# Fitting a helix to a Knr4/Smi1-like domain

How can one helix satisfy exposed backbone, acidic side chains and an oily aromatic patch at once? This site on a bacterial Knr4/Smi1-like domain-containing protein poses that problem for a 76-residue minibinder.

Target sequence: MLDGRDWSKVEGASPESLDLLASVSPTGIPIRLIELLRVTDGGEGPLPVQPLWFCLYPAAEIAQIERDGTFKEFFPNLFVVGGNSGGEAVAIDLREPTSAPVVSFDMTNIDLKESVRHIANDFEAFVDLIGKE

Starting binder: GLSPEGEGELRRERYRRRHDYDNFWTHMYLAIVAIYKLRQIAEHGGDPAEFERIFNELVQLLREMREDIIAFLKAQ

Backbone model:
């Protein structure tokens, strides 16, 4: 999946943490996210488009964010999977559940329309971007 | 250079620091939400107990942000 990428890989997610993530995940979460976390339960690398960096959160943390509804008040239906280590979150946009595109949003700007930026048309396309300049 | 074990440990440590820095921004978002809610109560009225609860939540978020950023700055 990430062979030959500029990616700081970590050990893959435990079955227990993937079960936890599955227990809180809404319908429409791409299986490719689960496959990614099975390979690397976190990690980081560049993106060739804004926000230019991707820090993937561990499966258990992604689950905790969703269970707590951390971003729900101003960014509902944006399923956060990580950040750029610079004030932006990276999320799967479940407002479009058929394609489930990947977006970023500015954590310091609670205006959803101003803050959300498109990254990729779906999660498969997003995986093709991670670890590339 | 470092051994493969040492290089792996260094990469994991850099990842943890960048991940911890994202915690600062997540707490910032929550603090901004709390400030927005306090502003709504101040402008439009509301339950003093709810104001106090949100105020105490904001104080805790600021303490967490302080811890997050100090750890990040020390790692620079």
């Amino acid at each position: 999946m990430l062979d030959g990428r500029d990616w700081s890989k970590v050990e893959g997610a435990s079955p227990e943490s993937l079960d936890l993530l599955a227990s809180v995940s809404p319908t429409g979460i791409p299986i490719r996210l689960i496959e990614l976390l099975r390979v690397t339960d976190g990690g980081e690398g560049p993106l060739p488009v804004q926000p230019l960096w991707f820090c993937l959160y561990p499966a258990a943390e992604i689950a905790q964010i969703e269970r707590d509804g951390t971003f729900k008040e101003f960014f509902p239906n944006l399923f956060v999977v990580g950040g750029n280590s610079g004030g932006e979150a990276v999320a799967i946009d479940l407002r479009e559940p058929t394609s489930a595109p990947v977006v970023s949003f500015d954590m310091t700007n609670i205006d959803l329309k101003e803050s959300v930026r498109h990254i990729a048309n779906d999660f498969e396309a997003f995986v093709d971007l991670i670890g590339k300049e | 250079g470092l051994s493969p074990e040492g290089e792996g440990e260094l990469r994991r440590e850099r990842y943890r620091r960048r991940h911890d820095y994202d915690n600062f921004w997540t707490h910032m978002y929550l603090a901004i939400v709390a400030i927005y809610k306090l502003r709504q109560i101040a402008e439009h009225g509301g339950d003093p107990a709810e104001f106090e609860r949100i105020f105490n939540e904001l104080v805790q978020l600021l303490r967490e942000m302080r811890e997050d950023i100090i750890a990040f700055l020390k790692a620079q």

All structures and binding outcomes here are computed predictions, with no measurements behind them. Each trial makes replacements in the working design, the best binder so far, and is compared with it.

## The aromatic patch

Trial 1 changes Y to N at position 21, N to S at position 23 and Y to L at position 29. Binder Y21 rests on target S85, N23 grazes target E61, and Y29 nestles among target F71, F75, M107 and I110. Is this binder stronger or weaker?

Prediction: Much weaker. No reliable pose emerges, so contacts cannot explain the loss.

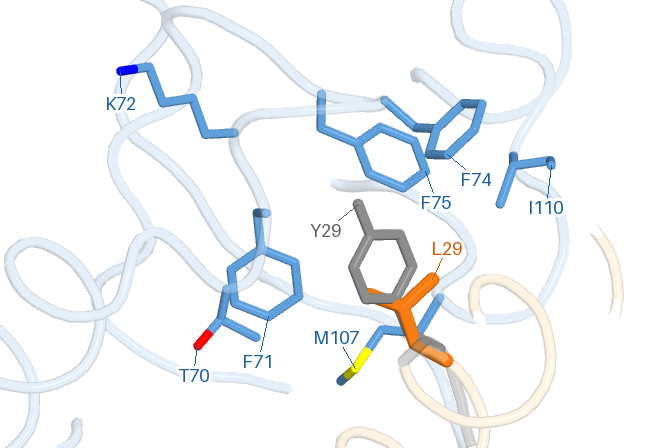
Y to L at position 29 near target F71 and F75, with the old side chain gray, the new orange and target residues blue. These views use one predicted model apiece and draw its polar contacts as dashes; a bond that most other predictions lack is treated as absent in the text.

Trial 2 changes Y to L at position 29, L to I at position 30 and Y to T at position 36. Alongside binder Y29, L30 touches target T70 and Y36 covers target F74 and I110. Briefly, what happens to binding?

Prediction: It is severely impaired. Again no dependable pose forms. Both trials remove the ring at position 29, a plausible but unisolated cause.

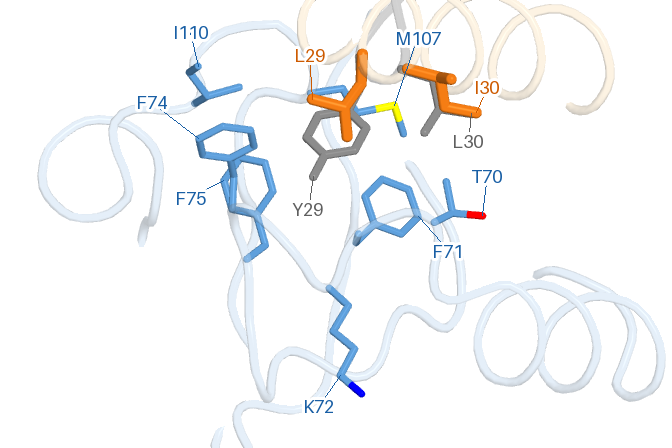
Y to L at position 29 and L to I at position 30, near target T70 and F71.

## Exposed backbone and acidic edges

Trial 3 changes Y to Q at position 15, D to M at position 22 and K to L at position 37. Binder Y15 hydrogen-bonds to the target backbone at G43 and L56, D22 bonds to target Y57 and S85, and K37 pairs with target E73. Is this an upgrade?

Prediction: No, a downgrade. Q15 and L37 only brush the target, while M22 packs without hydrogen bonds. Losing these polar links probably hurts.

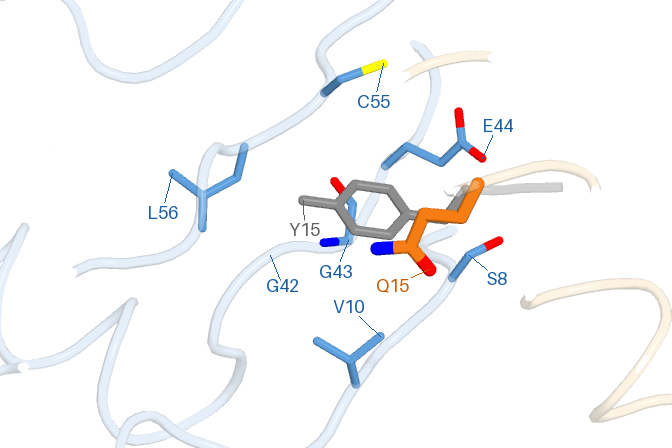
Y to Q at position 15, near target G43 and L56.

Trial 4 changes R to L at position 11, Y to L at position 15 and V to K at position 33. Binder R11 grazes target S8, Y15 holds the target backbone, and V33 touches target F74. A colleague expects poorer binding; do you agree?

Prediction: Yes, it is poorer. Binder K33 gains a salt bridge to target E73, but L15 lacks tyrosine's backbone bonds and binder Y29 loses its own, which may outweigh that gain.

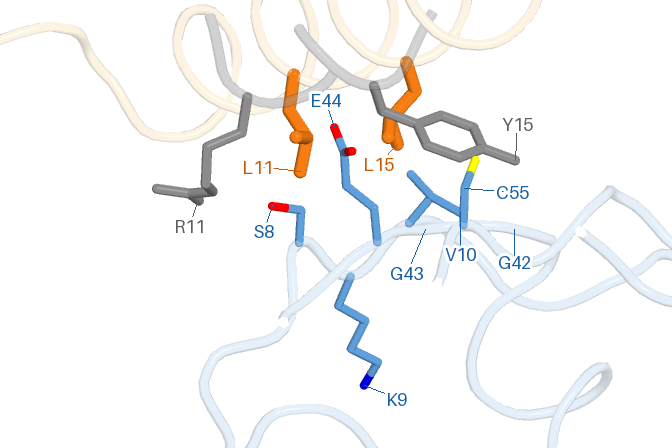
Y to L at position 15 and R to L at position 11, near target S8 and G43.

## Along the helix face

Trial 5 changes R to S at position 18, N to H at position 23 and Y to F at position 29. Binder R18 forms a salt bridge with target E44, N23 grazes target E61, and Y29 bonds to the target backbone at F71 and F74. Does this at least match the working design?

Prediction: Yes, and surpasses it, becoming the working design. Binder S18 hydrogen-bonds to target E44, H23 makes no lasting contact, and F29 keeps the ring's packing. Shedding a hydroxyl may make burial cheaper, though the three replacements cannot be separated.

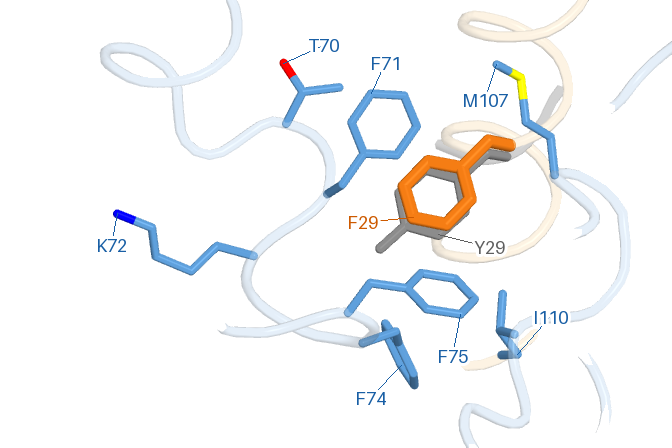
Y to F at position 29, near target F71, F75 and M107.

Trial 6 changes Y to H at position 15, D to H at position 22 and F to H at position 29. The old residues engage target G43, Y57 and the aromatic patch, respectively. Stronger or weaker?

Prediction: Weaker. Binder H15 and H29 find new hydrogen bonds, but H15 packs less widely and H22 loses aspartate's bonds. Histidine may also be too polar for the patch.

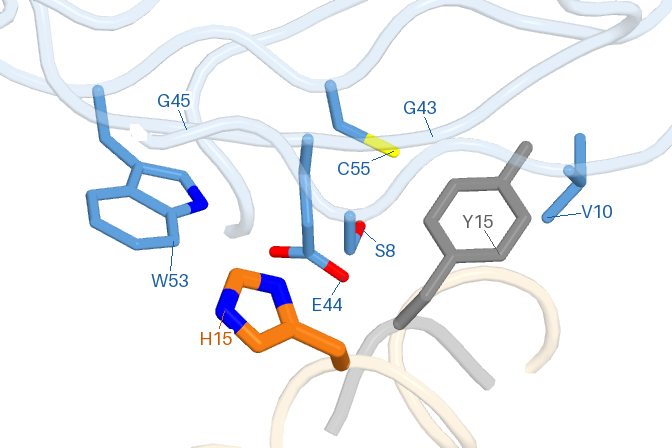
Y to H at position 15, near target G43 and E44.

Trial 7 changes S to R at position 18, F to Y at position 29 and L to I at position 73. Binder S18 bonds to target E44, F29 fills the patch, and L73, on the second helix, has no lasting target contact. What is the effect on binding?

Prediction: It is impaired, although the earlier salt bridge and tyrosine's backbone bonds return. This suggests that binder S18, F29 or both contributed to the earlier gain.

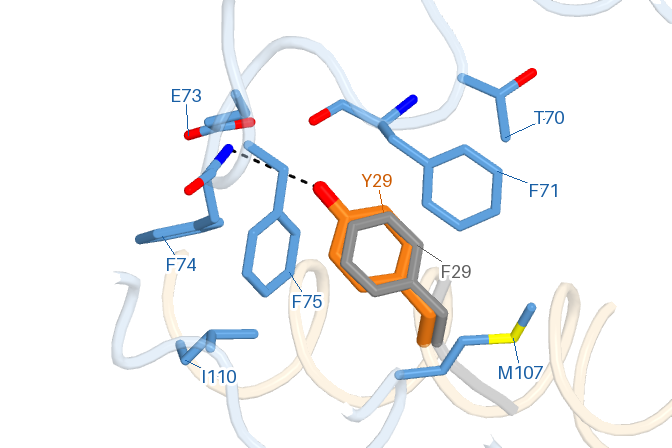
F to Y at position 29, near target F71 and F74.

Trial 8 changes R to H at position 11, S to K at position 18 and T to M at position 26. Binder R11 pairs with target D6, S18 bonds to target E44, and T26 touches target F71. An upgrade?

Prediction: No, a downgrade. Binder K18 pairs with target E44 and M26 packs more widely, while H11 loses the salt bridge. The contacts offer no clear explanation.

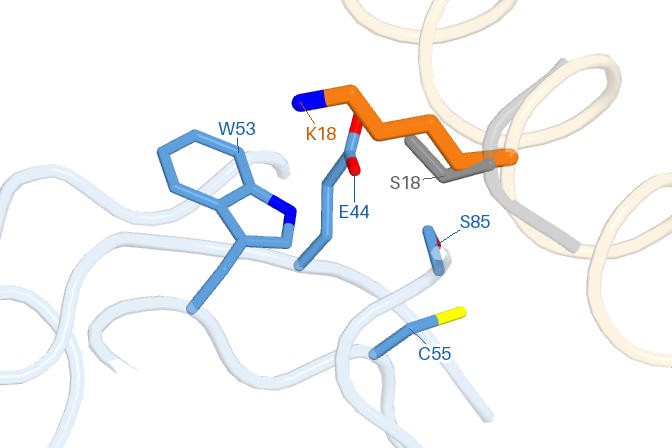
S to K at position 18, near target E44 and W53.

## Around target Y57

Trial 9 changes R to I at position 14, H to F at position 19 and I to V at position 32. Binder R14 pairs with target E44, H19 touches target Y57 and bonds to E61, and I32 meets target T108. Is a colleague right to expect poorer binding?

Prediction: Yes. Binder V32 keeps its contact, but I14 and F19 largely disengage and D22 loses its bond to target Y57, probably loosening this stretch.

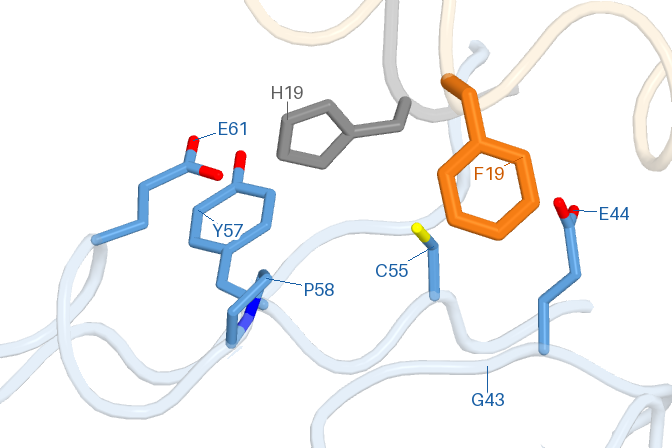
H to F at position 19, near target Y57 and E61.

Trial 10 changes H to I at position 19, T to I at position 26 and L to I at position 73. Binder H19 bonds to target E61, T26 touches target F71, and L73 lies outside the interface. Does this clear the bar set by the working design?

Prediction: Yes, it does better, and all three replacements carry forward. Binder I19 lies against target C55 and Y57, H23 takes over the bond to target E61, I26 makes only glancing contacts, and I73 none that last. Dividing packing and hydrogen bonding between two residues may help.

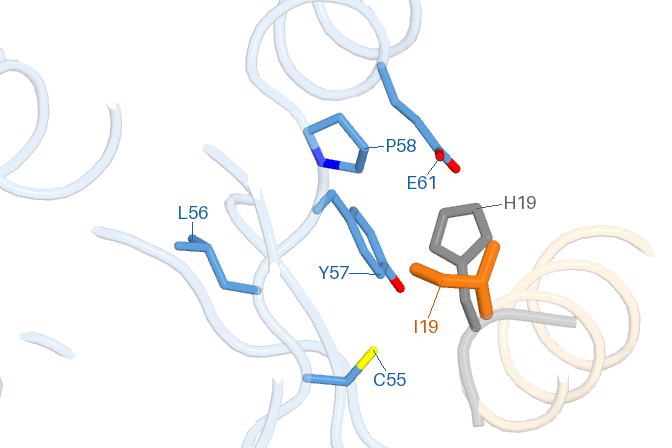
H to I at position 19, near target C55 and Y57.

Trial 11 changes Y to K at position 15, I to P at position 26 and M to K at position 28. Binder Y15 holds the target backbone, while I26 and M28 skim the surface. Stronger or weaker?

Prediction: Far weaker. Binder K15 and P26 hardly engage, K28 is free, and I19 loses its packing. Proline may compound the lost tyrosine by distorting the helix.

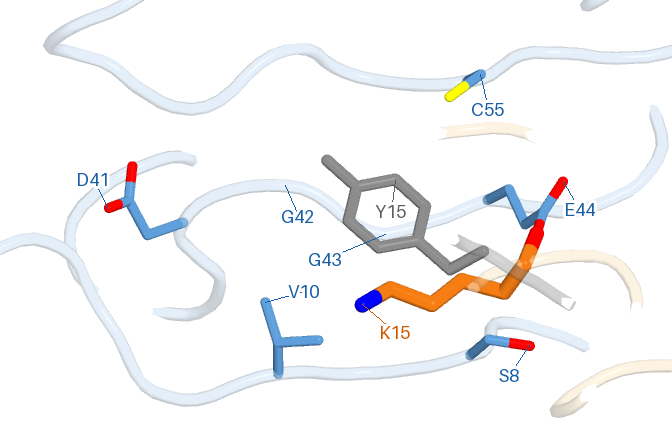
Y to K at position 15, near target S8 and E44.

Trial 12 changes S to D at position 18, I to L at position 19 and D to E at position 22. The old residues contact target E44, C55 and Y57, respectively. How does binding respond?

Prediction: It stays about the same, and the working design is retained. Binder E22 preserves most of aspartate's bonds and L19 shifts to target P58. New packing elsewhere may offset repulsion between binder D18 and target E44.

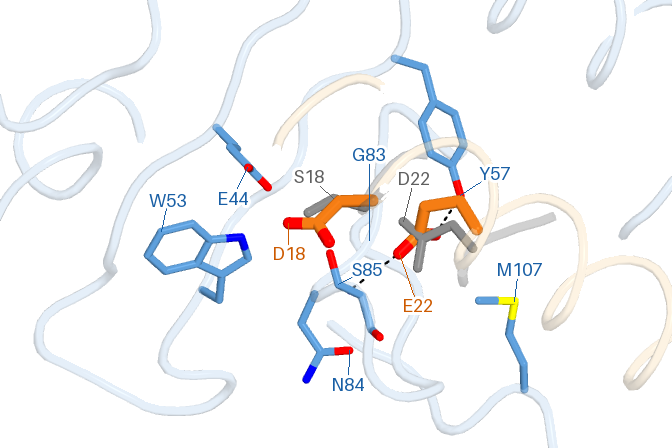
D to E at position 22 and S to D at position 18, near target Y57 and E44.

## Both ends of the interface

Trial 13 changes R to S at position 11, Y to M at position 21 and V to Y at position 33. The old residues touch target S8, S85 and F74, respectively. Is this an upgrade?

Prediction: No, a downgrade. Each keeps its partner, but binder Y36 leaves target I110 and binder K37 loses its salt bridge. Bulky Y33 may displace these neighbors.

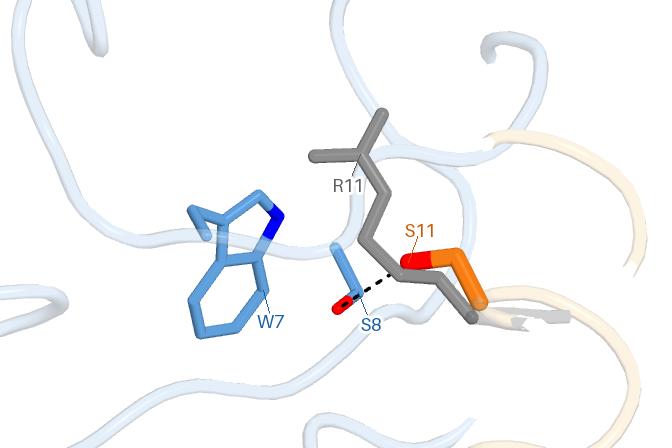
R to S at position 11, near target W7 and S8.

Trial 14 changes Y to L at position 15, F to S at position 29 and I to T at position 32. Binder Y15 holds the target backbone, F29 fills the patch, and I32 meets target T108 and I110. Would you share a colleague's suspicion that binding weakens?

Prediction: Yes, it weakens greatly. Binder L15 loses the backbone bonds, S29 reaches only target M107, and T32 scarcely engages. Less nonpolar surface is probably buried.

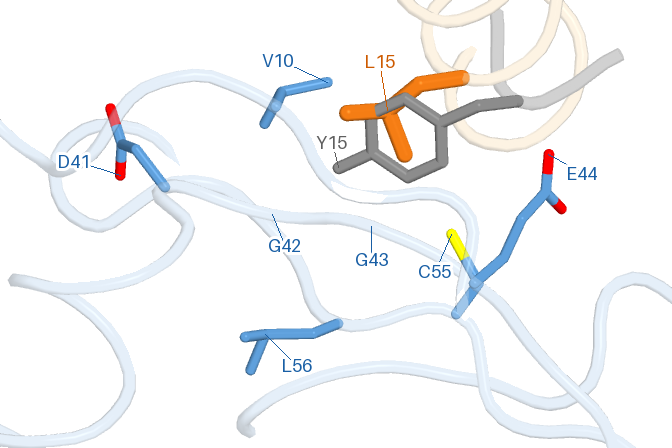
Y to L at position 15, near target G42 and G43.

Trial 15 changes R to F at position 11, Y to N at position 15 and F to Y at position 29. Binder R11 touches target S8, Y15 reaches target C55 and L56, and F29 occupies the patch. Is this at least as good?

Prediction: No, it falls short. Binder F11 and Y29 pack much as before. N15 bonds to target G43 but seems too short to reach C55 and L56.

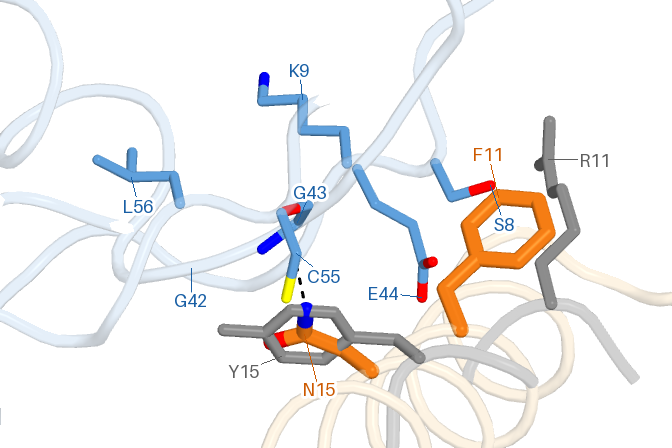
Y to N at position 15 and R to F at position 11, near target S8, G43 and L56.

Trial 16 changes R to N at position 11, S to E at position 18 and I to F at position 19. The old residues contact target S8, E44 and C55, respectively. Stronger or weaker?

Prediction: Weaker. Binder E18 brings negative charge beside target E44, F19 leaves target C55, and Y15 loses its bond to target G43. Repulsion alone seems insufficient, since aspartate was tolerated at position 18.

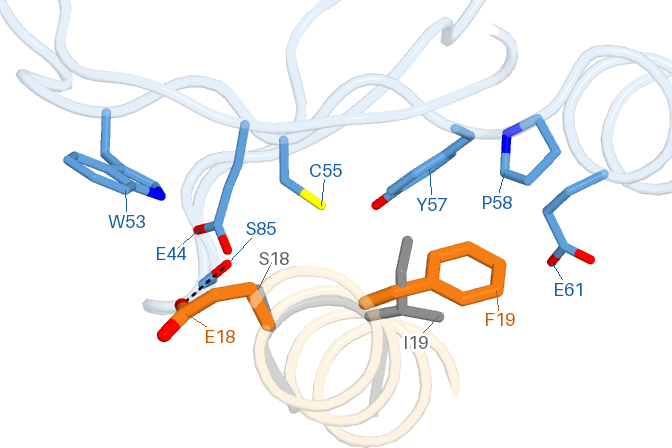
S to E at position 18 and I to F at position 19, near target E44 and Y57.

Trial 17 changes R to E at position 14, M to A at position 28 and F to N at position 29. Binder R14 and M28 graze target E44 and T108, while F29 fills the patch. What becomes of binding?

Prediction: It is sharply impaired. Binder N29 touches only target M107 and T108, so lost aromatic packing is the likeliest cause.

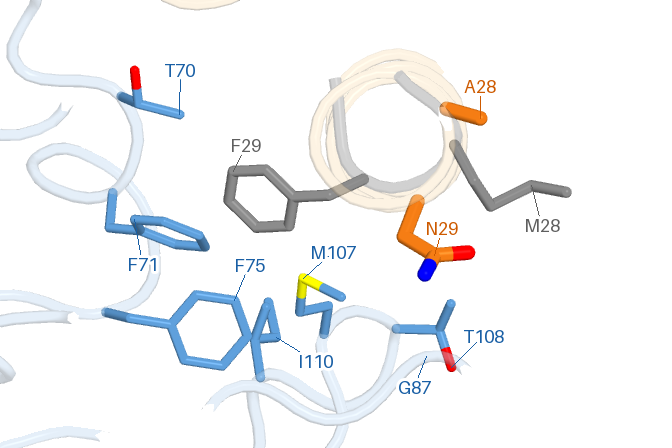
F to N at position 29 and M to A at position 28, near target F71, M107 and T108.

Trial 18 changes Y to Q at position 15, I to K at position 32 and K to L at position 37. The old residues engage target G43, I110 and E73, respectively. An upgrade?

Prediction: No, a large downgrade, with no reliable pose to inspect. Placing charge against a nonpolar surface may aggravate the loss of tyrosine.

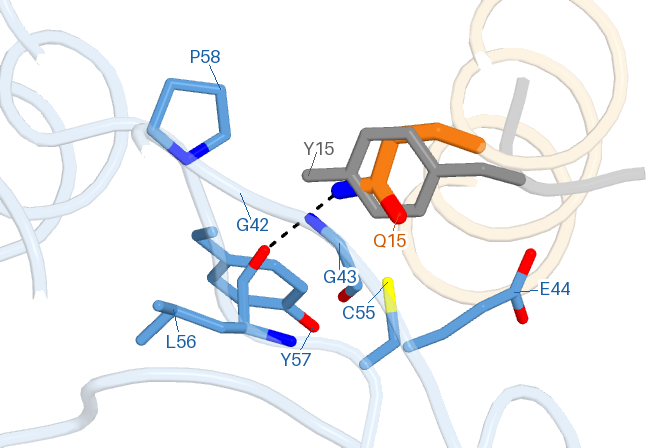
Y to Q at position 15, near target G43, C55 and L56.

## The whole interface

The best design comes from trial 10 and is predicted to bind far better than the start, with a confidently modelled interface. It carries S18, H23 and F29 from trial 5, plus I19, I26 and I73.

Final binder: GLSPEGEGELRRERYRRSIDYDHFWIHMFLAIVAIYKLRQIAEHGGDPAEFERIFNELVQLLREMREDIIAFIKAQ

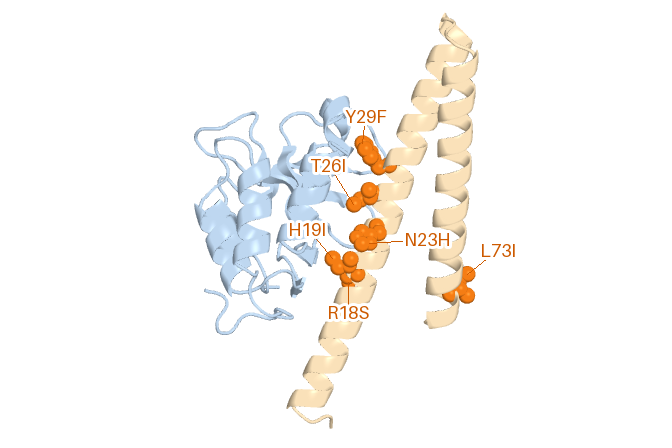
The final complex, with the target pale blue, the binder pale orange and side chains that differ from the start as orange spheres.

The predictions favor two aromatic anchors on the binder: tyrosine at position 15, bonding to the target backbone at G43 and L56, and phenylalanine at position 29, among target F71, F75, M107 and I110. Between them, they favor a small polar residue at 18, an aliphatic one at 19, an acid at 22 for target Y57 and S85, and histidine at 23 for target E61. Binder W25, never varied, extends the nonpolar face with I32, V33 and Y36, while K37 pairs with target E73.

Because replacements always came in groups, these preferences remain inferences. The predictions discourage replacing binder Y15, removing the ring at 29, long charged residues at 18, phenylalanine at 19 and proline within the helix.